Researcher: The target is the phage tail assembly chaperone protein, TAC: MQILKISIPELDKKPFQVPTSNKNVKEMYRYQLAVATLTNNITDENYAEQSLKLMDTSFDYLKDVLKLTDKQIKIIDEEMDLDGMQKIINKVSARLMGMSEEEADSLDSEETEAGE

The starting antibody Fv, with its heavy chain (HC) and light chain (LC) each numbered sequentially, is: VH: EVQLQESGPSLVKPSQTLSLTCSVTGDSITSGFWSWIRKFPGNKLEYMGYIDYDGDTDYHPSLKSRISITRDTSKNQYYLQLNSVTTEDTATYYCASILRMVWGAGTTVTVSS VL: DIVLTQSPATLSVTPGDSVSLSCRASQSVNVWLHWYQQKSHESPRLLIKYAKFLVSGIPSRFSGSGSGTDFTLSINSVETEDFGMYFCQQTFLPLATFGGGTKLEIK

Modelled complex:
């Protein structure tokens, strides 16, 4: 079982230590299934409620996988917007899926990237 | 490093059960997701289903009534059973690791009288 | 399950032409979308992983783009060895469905 080092300088100067355990891979897929289910159910009438559920689910995913401290949770909650939080989620998920750190950091680029 | 090898019969009669074995080396099937995929003569691909690290399965809805994926962790092998086959089940069958994005070489199975 | 719709079903071109193949998902798959090449009697060959990452050993004339529901595989200056089937696959969910494929054939 590999232990990933995931750098998220916005939250901690030291990389997060994330095992590629079945538990963490399961949490990633639970998150992705929840996103799929919630986005399929969004209407104009329930948009606010579904958006709050997506946000709570996103926090739970990151807390469980990164073992976030209360201080780190507060940084995400008070110092980031949804785009910033989504970038962290994408990086954590990409690393668990087997992407390298460099590939995961390049997810925001519009251009085709050299794969590893 | 991770390698997958399909084995089983190349010919099966209609109404019988197709049984295939995937032998995995270089990783344990108790980690990740292990899949069966088939390619039809018209070159269409179908993701048939998977067995995960806990032994839980999920299957493509079109196959749900007649497919079974099982495993033997002591042999590091997992299996496909497809019941009540017809000529439309003639295909090349692949085992694959989704997380590793690795495929076996494939085995062609013909369903014919 | 997540349905992937590929278009066109068949694309007839002359070597040297540049082409784009489309894959559209029934719901967002974020960037967990991959492109394969399938030639007769061979295992599928991974070309592009995670929408835009070129796999090592694949020619640079291949490129990918898109996220969410709309994805494109582009081939700049098609070569004779590029003819065959092209599939997208999503791995956003564990039931990792494929598109119906696009056949790239010589005109």
């Amino acid at each position: 079982m590999q232990i990933l080092k995931i750098s998220i300088p916005e939250l901690d100067k030291k990389p997060f230590q994330v095992p590629t355990s079945n538990k963490n891979v399961k949490e990633m897929y639970r998150y992705q299934l929840a996103v799929a289910t919630l986005t399929n159910n969004i209407t104009d009438e329930n948009y606010a409620e579904q958006s709050l559920k997506l946000m709570d689910t996103s926090f739970d995913y990151l807390k469980d996988v990164l073992k976030l401290t209360d201080k780190q949770i507060k940084i995400i909650d008070e110092e980031m917007d949804l785009d910033g939080m989504q970038k962290i989620i994408n990086k954590v998920s990409a690393r668990l899926m087997g992407m390298s750190e460099e590939e995961a950091d390049s997810l925001d680029s519009e251009e085709t990237e050299a794969g590893e | 490093e991770v390698q997958l090898q399909e084995s089983g019969p190349s010919l099966v009669k209609p109404s019988q059960t197709l049984s295939l074995t995937c032998s995995v080396t270089g990783d344990s099937i108790t980690s990740g997701f292990w899949s069966w995929i088939r390619k039809f003569p018209g070159n269409k691909l179908e993701y048939m289903g998977y067995i995960d690290y806990d032994g839980d399965t999920d299957y493509h809805p079109s196959l749900k009534s007649r497919i079974s994926i099982t495993r033997d962790t002591s042999k590091n092998q997992y299996y496909l059973q497809l019941n009540s086959v017809t000529t439309e089940d003639t295909a090349t069958y692949y085992c694959a690791s989704i997380l590793r994005m690795v495929w076996g070489a494939g085995t062609t199975v013909t369903v014919s009288s | 399950d997540i349905v992937l719709t590929q278009s066109p079903a068949t694309l007839s071109v002359t070597p040297g032409d540049s082409v784009s193949l489309s894959c559209r998902a029934s719901q967002s798959v974020n960037v967990w979308l991959h492109w394969y090449q399938q030639k007769s009697h061979e295992s599928p060959r991974l070309l592009i992983k995670y929408a835009k990452f070129l796999v090592s050993g694949i020619p640079s004339r291949f490129s990918g783009s898109g996220s969410g529901t709309d994805f494109t595989l582009s081939i700049n200056s098609v070569e004779t060895e590029d003819f065959g089937m092209y599939f997208c696959q999503q791995t956003f969910l564990p039931l990792a469905t494929f598109g119906g494929g696009t056949k790239l054939e010589i005109k």

Modeller: All structures and binding outcomes here are computed, not measured.

Researcher: What happens with tryptophan in place of LC Tyr50, arginine in place of LC Lys52, leucine in place of LC Phe53 and isoleucine in place of LC Leu93?

Modeller: Predicted affinity falls sharply, so the start remains the parent. In CDR-L2, position 50 loses its hydrogen bond to the backbone of target Met97, and Leu53 no longer lies against target Met99. Arg52 trades backbone hydrogen bonds for a salt bridge to target Glu110. In CDR-L3, Ile93 keeps contact with target Leu33. No single replacement can be blamed.

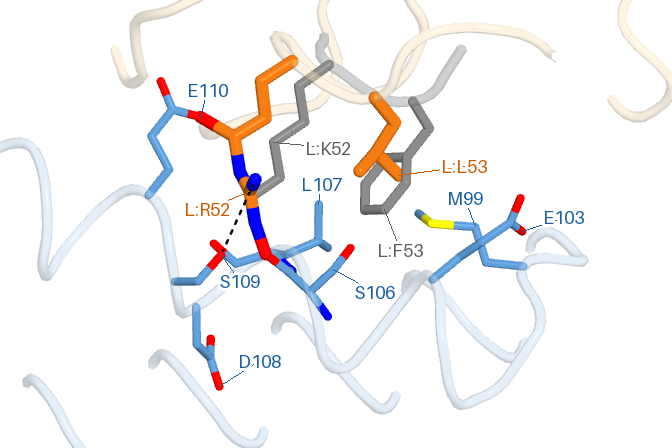
LC Lys52 to arginine and Phe53 to leucine near target Met99, Glu103, Leu107 and Glu110, with old side chains gray, new ones orange and target residues blue. Each close-up shows one of several predicted models, with close polar atoms joined by dashes; the text goes by what most predictions agree on, which may be fewer bonds.

Researcher: What about isoleucine in place of both LC Thr91 and LC Pro94?

Modeller: The pair is predicted to be harmless but no help, and the parent stays. Within CDR-L3, Ile91 only grazes the target, as threonine does, while Ile94 takes over proline's contact with target Tyr29.

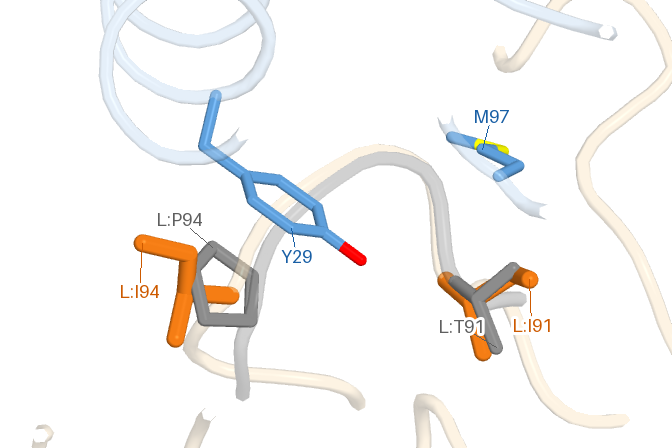
LC Thr91 and Pro94 to isoleucine, with target Tyr29 and Met97.

Researcher: And arginine in place of HC Leu99, with phenylalanine in place of LC Asn30, tryptophan in place of LC Tyr50 and isoleucine in place of LC Pro94?

Modeller: The predicted effect is positive, making this the new parent. In CDR-L1, Phe30 exchanges a hydrogen bond to target Asn90 for packing against Asn90 and Leu107. Trp50 gives up tyrosine's hydrogen bond and covers target Gly98 and Met99. Ile94 keeps contact with target Tyr29, whereas Arg99 in CDR-H3 loses it here. Larger rings plausibly suit the nonpolar surface, though the credit is shared.

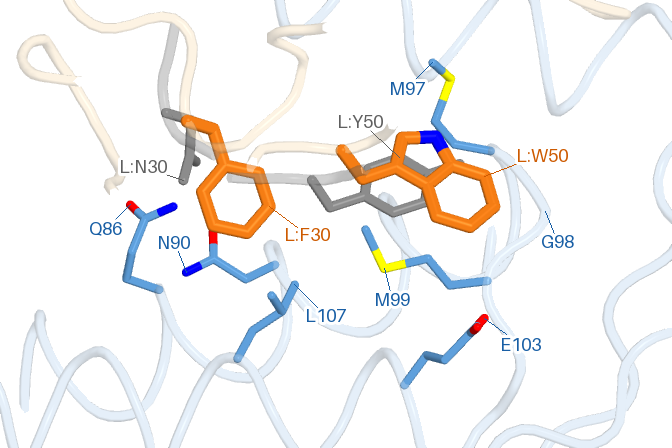
LC Tyr50 to tryptophan and Asn30 to phenylalanine, with target Asn90, Gly98, Met99 and Leu107.

Researcher: How does serine in place of HC Asp56 fare?

Modeller: Predicted affinity holds steady, so the parent is retained. This CDR-H2 position loses its salt bridge to target Lys26, and serine finds no lasting partner. Nearby HC Asp54 may supply enough negative charge.

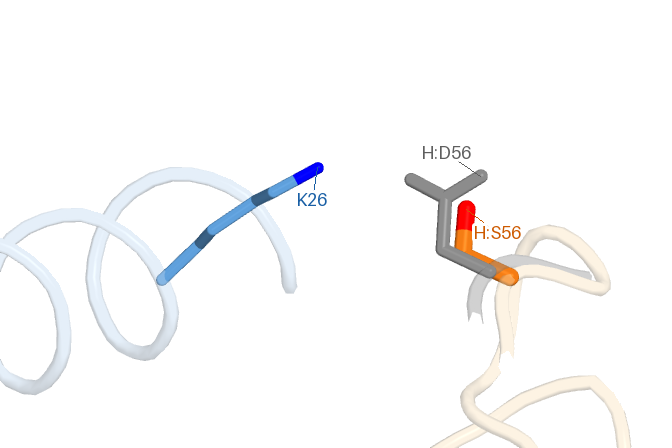
HC Asp56 to serine, with target Lys26.

Researcher: And leucine in place of HC Phe33?

Modeller: The predicted effect is neutral, and Phe33 stays. Both side chains rest against target Tyr29 from CDR-H1, suggesting that this contact needs no aromatic ring.

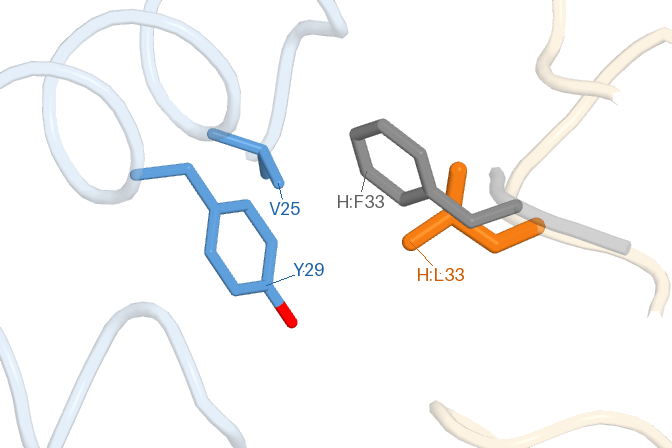
HC Phe33 to leucine, with target Val25 and Tyr29.

Researcher: What about asparagine in place of HC Phe33, with leucine in place of LC Val31?

Modeller: That is predicted to destabilize the complex greatly and is dropped. The small, polar Asn33 scarcely reaches target Tyr29. Leu31 touches target Leu107 as valine does, but neighbouring LC Phe30 loses target Asn90 and Leu107. Either disturbance could be responsible.

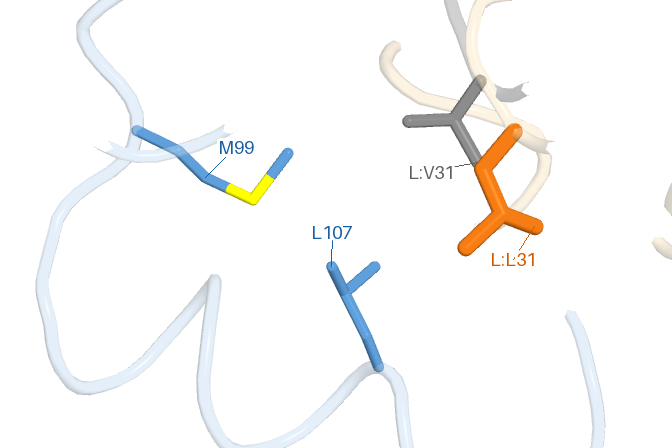
LC Val31 to leucine, with target Met99 and Leu107.

Researcher: What comes of phenylalanine in place of HC Tyr53 and threonine in place of LC Lys52?

Modeller: This design outperforms the parent in silico and succeeds it. HC Phe53 still lies against target Asn22 and Lys26. Tyrosine's hydrogen bond to Asn22 disappears, while the backbone of HC Thr30 gains one. LC Thr52 abandons lysine's bonds to target Ser106 and Glu110. Those polar contacts seem dispensable, but the contacts don't readily explain the gain.

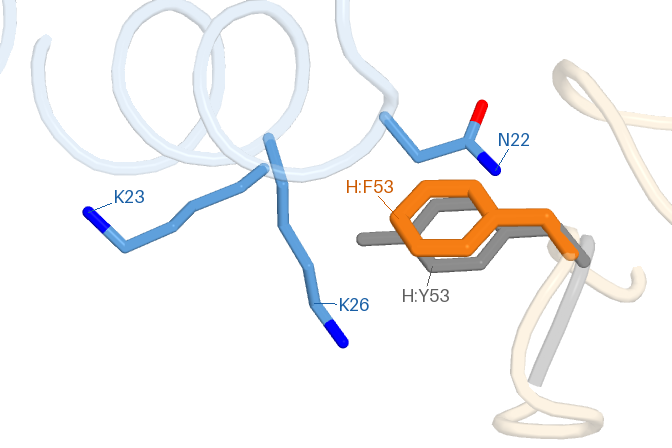
HC Tyr53 to phenylalanine, with target Asn22, Lys23 and Lys26.

Researcher: And tyrosine in place of HC Asp54, with serine in place of LC Phe30?

Modeller: The predicted effect is strongly negative, so neither is kept. Tyr54 touches target Asn22 and Lys26 but cannot pair with the lysine's charge, and the salt bridges from HC Asp52 and Asp56 vanish too. Ser30 loses target Leu107 and only brushes Asn90. Both regions may contribute.

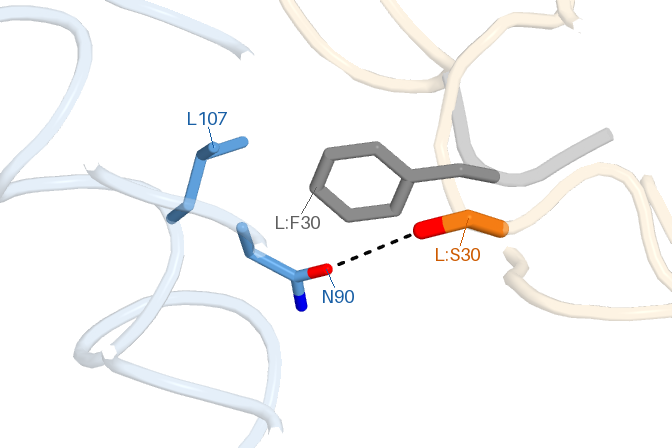
LC Phe30 to serine, with target Asn90 and Leu107.

Researcher: What does asparagine in place of HC Ser31 do?

Modeller: It is predicted to be harmless, without displacing the parent. Either residue merely skims target Asn22, so this CDR-H1 position probably contributes little.

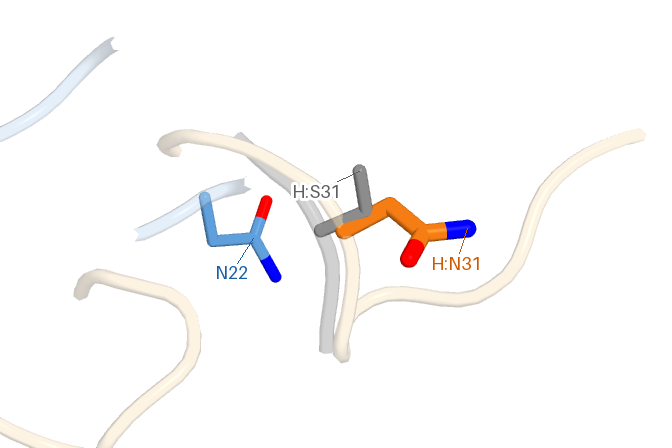
HC Ser31 to asparagine, with target Asn22.

Researcher: How about tyrosine in place of LC Trp50?

Modeller: Predicted affinity falls, and tryptophan stays. Tyrosine restores the hydrogen bond to the backbone of target Met97 and still touches Met99, but loses Gly98. LC Gln27 also loses its bond to target Asn40. Glycine leaves the backbone exposed, and tryptophan's broad face may gain more by covering it than a hydroxyl gains by bonding.

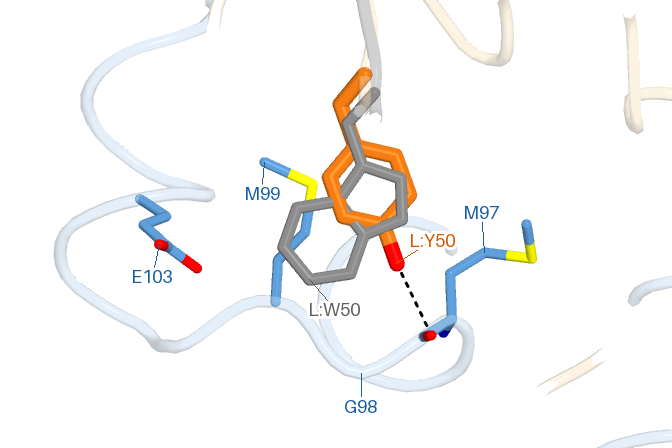
LC Trp50 to tyrosine, with target Met97, Gly98 and Met99.

Researcher: And serine in place of LC Phe30, with asparagine in place of LC Phe92?

Modeller: The design underperforms badly in silico and is set aside. Ser30 loses both target Asn90 and Leu107. In CDR-L3, Asn92 keeps the backbone hydrogen bond to target Gln32 but not the ring's packing on Gln32 and Val35. Serine at 30 recurs in a large predicted loss, which casts suspicion on it without isolating it.

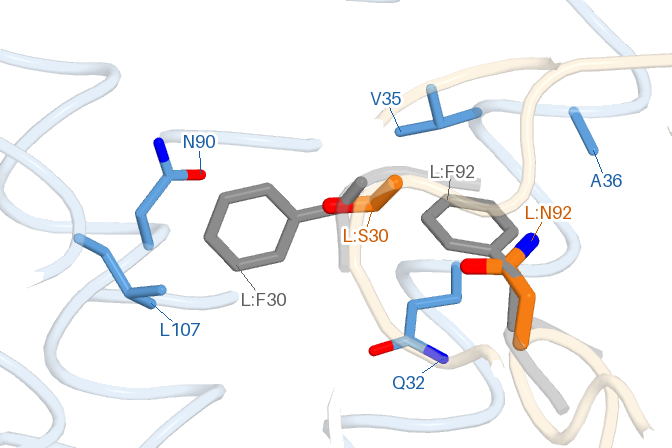
LC Phe92 to asparagine and Phe30 to serine, with target Gln32, Val35, Asn90 and Leu107.

Researcher: What about leucine in place of LC Phe92?

Modeller: Predicted affinity barely moves, and the parent stands. Leucine preserves the backbone bond and packing with target Gln32. It no longer reaches target Val35, apparently at little cost.

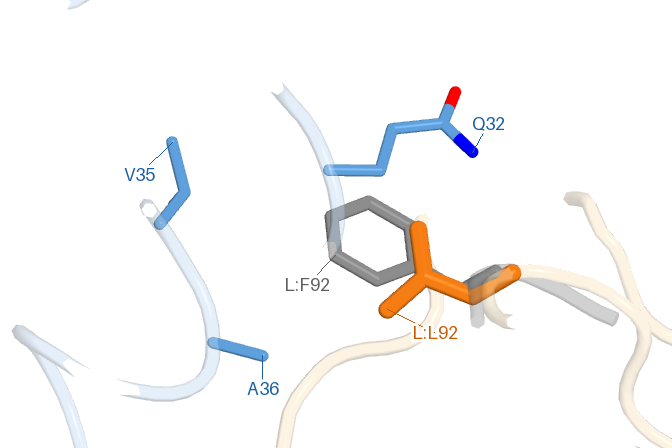
LC Phe92 to leucine, with target Gln32, Val35 and Ala36.

Researcher: And arginine in place of LC Thr91, with threonine in place of LC Phe92?

Modeller: Together they have a neutral predicted effect and are not adopted. Arg91 settles against target Tyr29, which threonine only grazes. Thr92 sheds the ring's packing but keeps the backbone bond to target Gln32. A gain may offset a loss, or both may matter little.

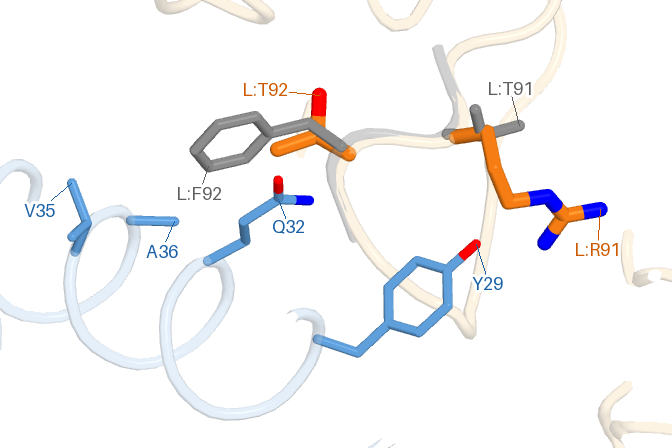
LC Phe92 to threonine and Thr91 to arginine, with target Tyr29, Gln32 and Val35.

Researcher: What happens with methionine in place of LC Trp50 and tyrosine in place of LC Phe53?

Modeller: They are predicted to be very harmful, leaving the parent unchanged. Met50 touches target Met99 and Leu107 but uncovers Gly98, and LC Phe30 and Val31 both lose Leu107. Tyr53 adds a hydrogen bond to target Glu103 without rescuing the design. A flexible chain may substitute poorly for the flat ring, although the replacements aren't separated.

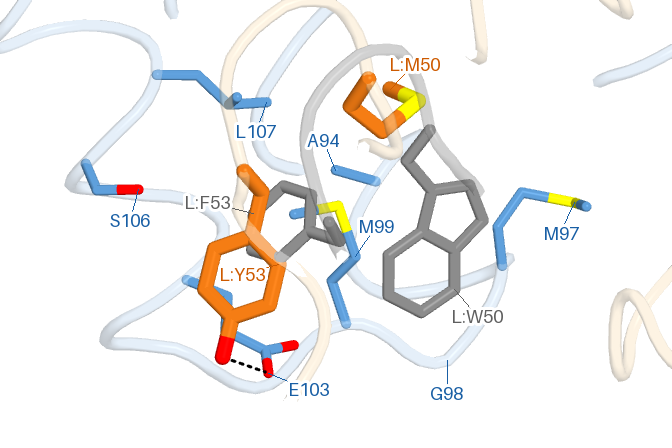
LC Trp50 to methionine and Phe53 to tyrosine, with target Gly98, Met99, Glu103 and Leu107.

Researcher: How does isoleucine in place of LC Thr91 fare alone?

Modeller: It is predicted to stabilize the complex, and this becomes the parent. Where threonine hardly touches the target, isoleucine packs against Met97, a fitting nonpolar partner. LC Phe53 also gains target Met99, while LC Trp32 loses its hydrogen bond to target Gln32. The earlier design containing Ile91 was neutral, so its benefit seems to depend on the surrounding residues.

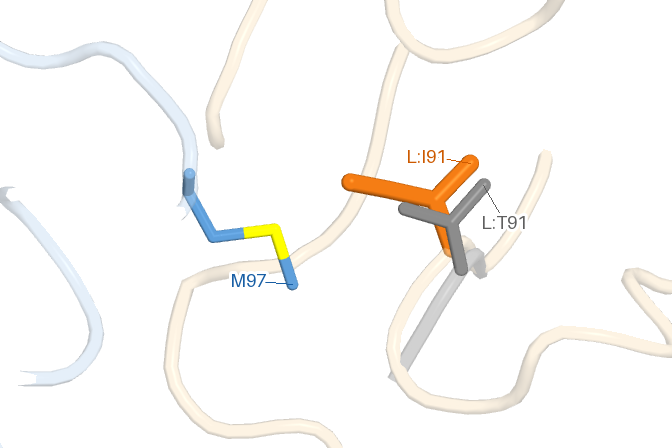
LC Thr91 to isoleucine, with target Met97.

Researcher: And tyrosine in place of LC Trp50, with asparagine in place of LC Phe92?

Modeller: The predicted effect is negative, so both parent residues remain. Tyr50 again trades cover of target Gly98 for a bond to the Met97 backbone. Asn92 retains only its backbone bond to target Gln32. Tyrosine alone is also unfavourable in the predictions, so asparagine may add little harm.

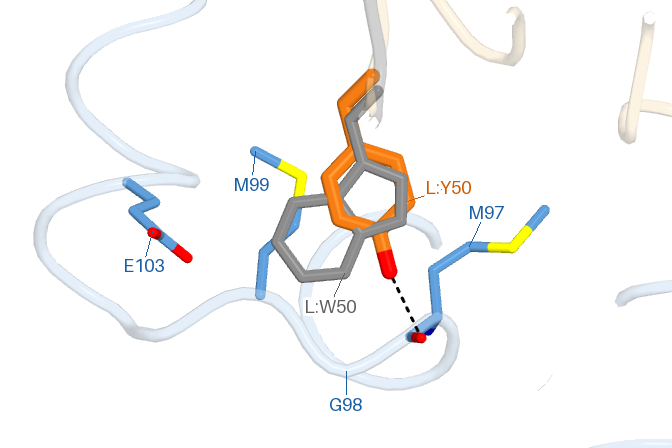
LC Trp50 to tyrosine, with target Met97, Gly98 and Met99.

Researcher: What about glutamate in place of HC Ser31, tyrosine in place of HC Phe33, phenylalanine in place of HC Arg99 and serine in place of LC Val31?

Modeller: Predicted affinity falls steeply, and the set is discarded. Glu31 still only skims target Asn22, and Tyr33 keeps target Tyr29. In this parent, Arg99 lies against target Val25 and Tyr29 and hydrogen-bonds to the Leu96 backbone, and phenylalanine keeps only the packing. LC Ser31 nearly loses target Leu107, LC Phe30 loses it, and HC Asp52 parts from target Lys26. Any of these could matter.

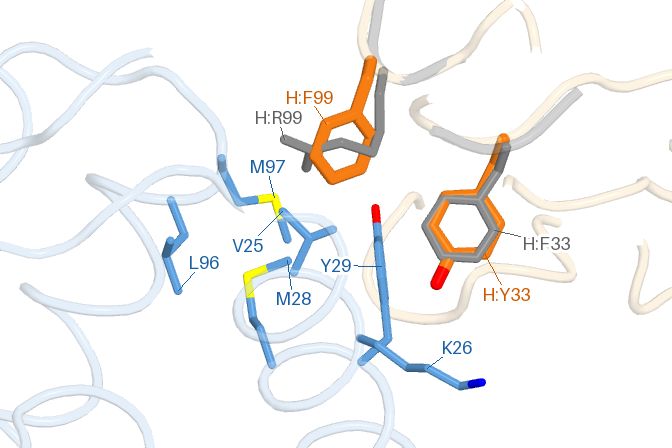
HC Arg99 to phenylalanine and Phe33 to tyrosine, with target Val25, Lys26, Tyr29 and Leu96.

Researcher: Which design is best overall?

Modeller: The one carrying HC Phe53 and Arg99 with LC Phe30, Trp50, Thr52, Ile91 and Ile94. It far outperforms the start in silico, with a confidently predicted interface: VH: EVQLQESGPSLVKPSQTLSLTCSVTGDSITSGFWSWIRKFPGNKLEYMGYIDFDGDTDYHPSLKSRISITRDTSKNQYYLQLNSVTTEDTATYYCASIRRMVWGAGTTVTVSS VL: DIVLTQSPATLSVTPGDSVSLSCRASQSVFVWLHWYQQKSHESPRLLIKWATFLVSGIPSRFSGSGSGTDFTLSINSVETEDFGMYFCQQIFLILATFGGGTKLEIK

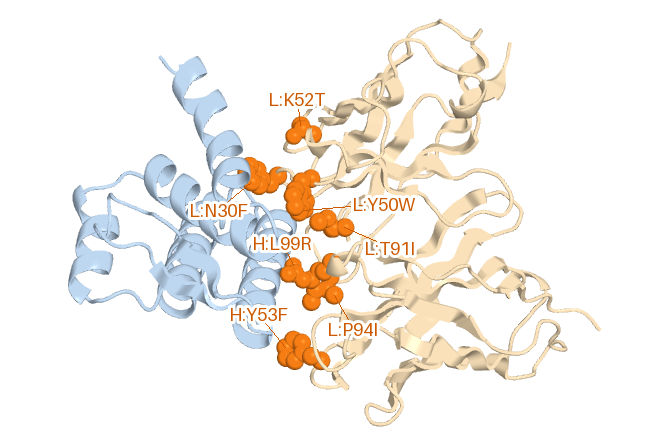
The final complex, with the target pale blue, the binder pale orange and side chains that differ from the start as orange spheres.

Researcher: What does this target want from a binder?

Modeller: The predictions favor nonpolar cover of target Met97, Gly98, Met99 and Leu107. The clearest preferences are tryptophan at LC 50 and, in this setting, isoleucine at LC 91. The best design also has LC Phe30 and Val31 against Leu107, and LC Trp32 and Phe53 against Met99.

Around target Lys26, they favor acidic CDR-H2 residues beside an aromatic ring at HC 53, though HC Asp56 alone is expendable. Target Tyr29 takes phenylalanine or leucine at HC 33, alongside HC Arg99 and LC Ile94. LC 92 tolerates smaller side chains, perhaps because its backbone supplies the bond to target Gln32.

The predictions argue against giving up LC Trp50 for a hydrogen bond. With less certainty, since these come in combinations, they also disfavor small polar residues at LC 30, LC 31 or HC 33, and removing the charge at HC 54.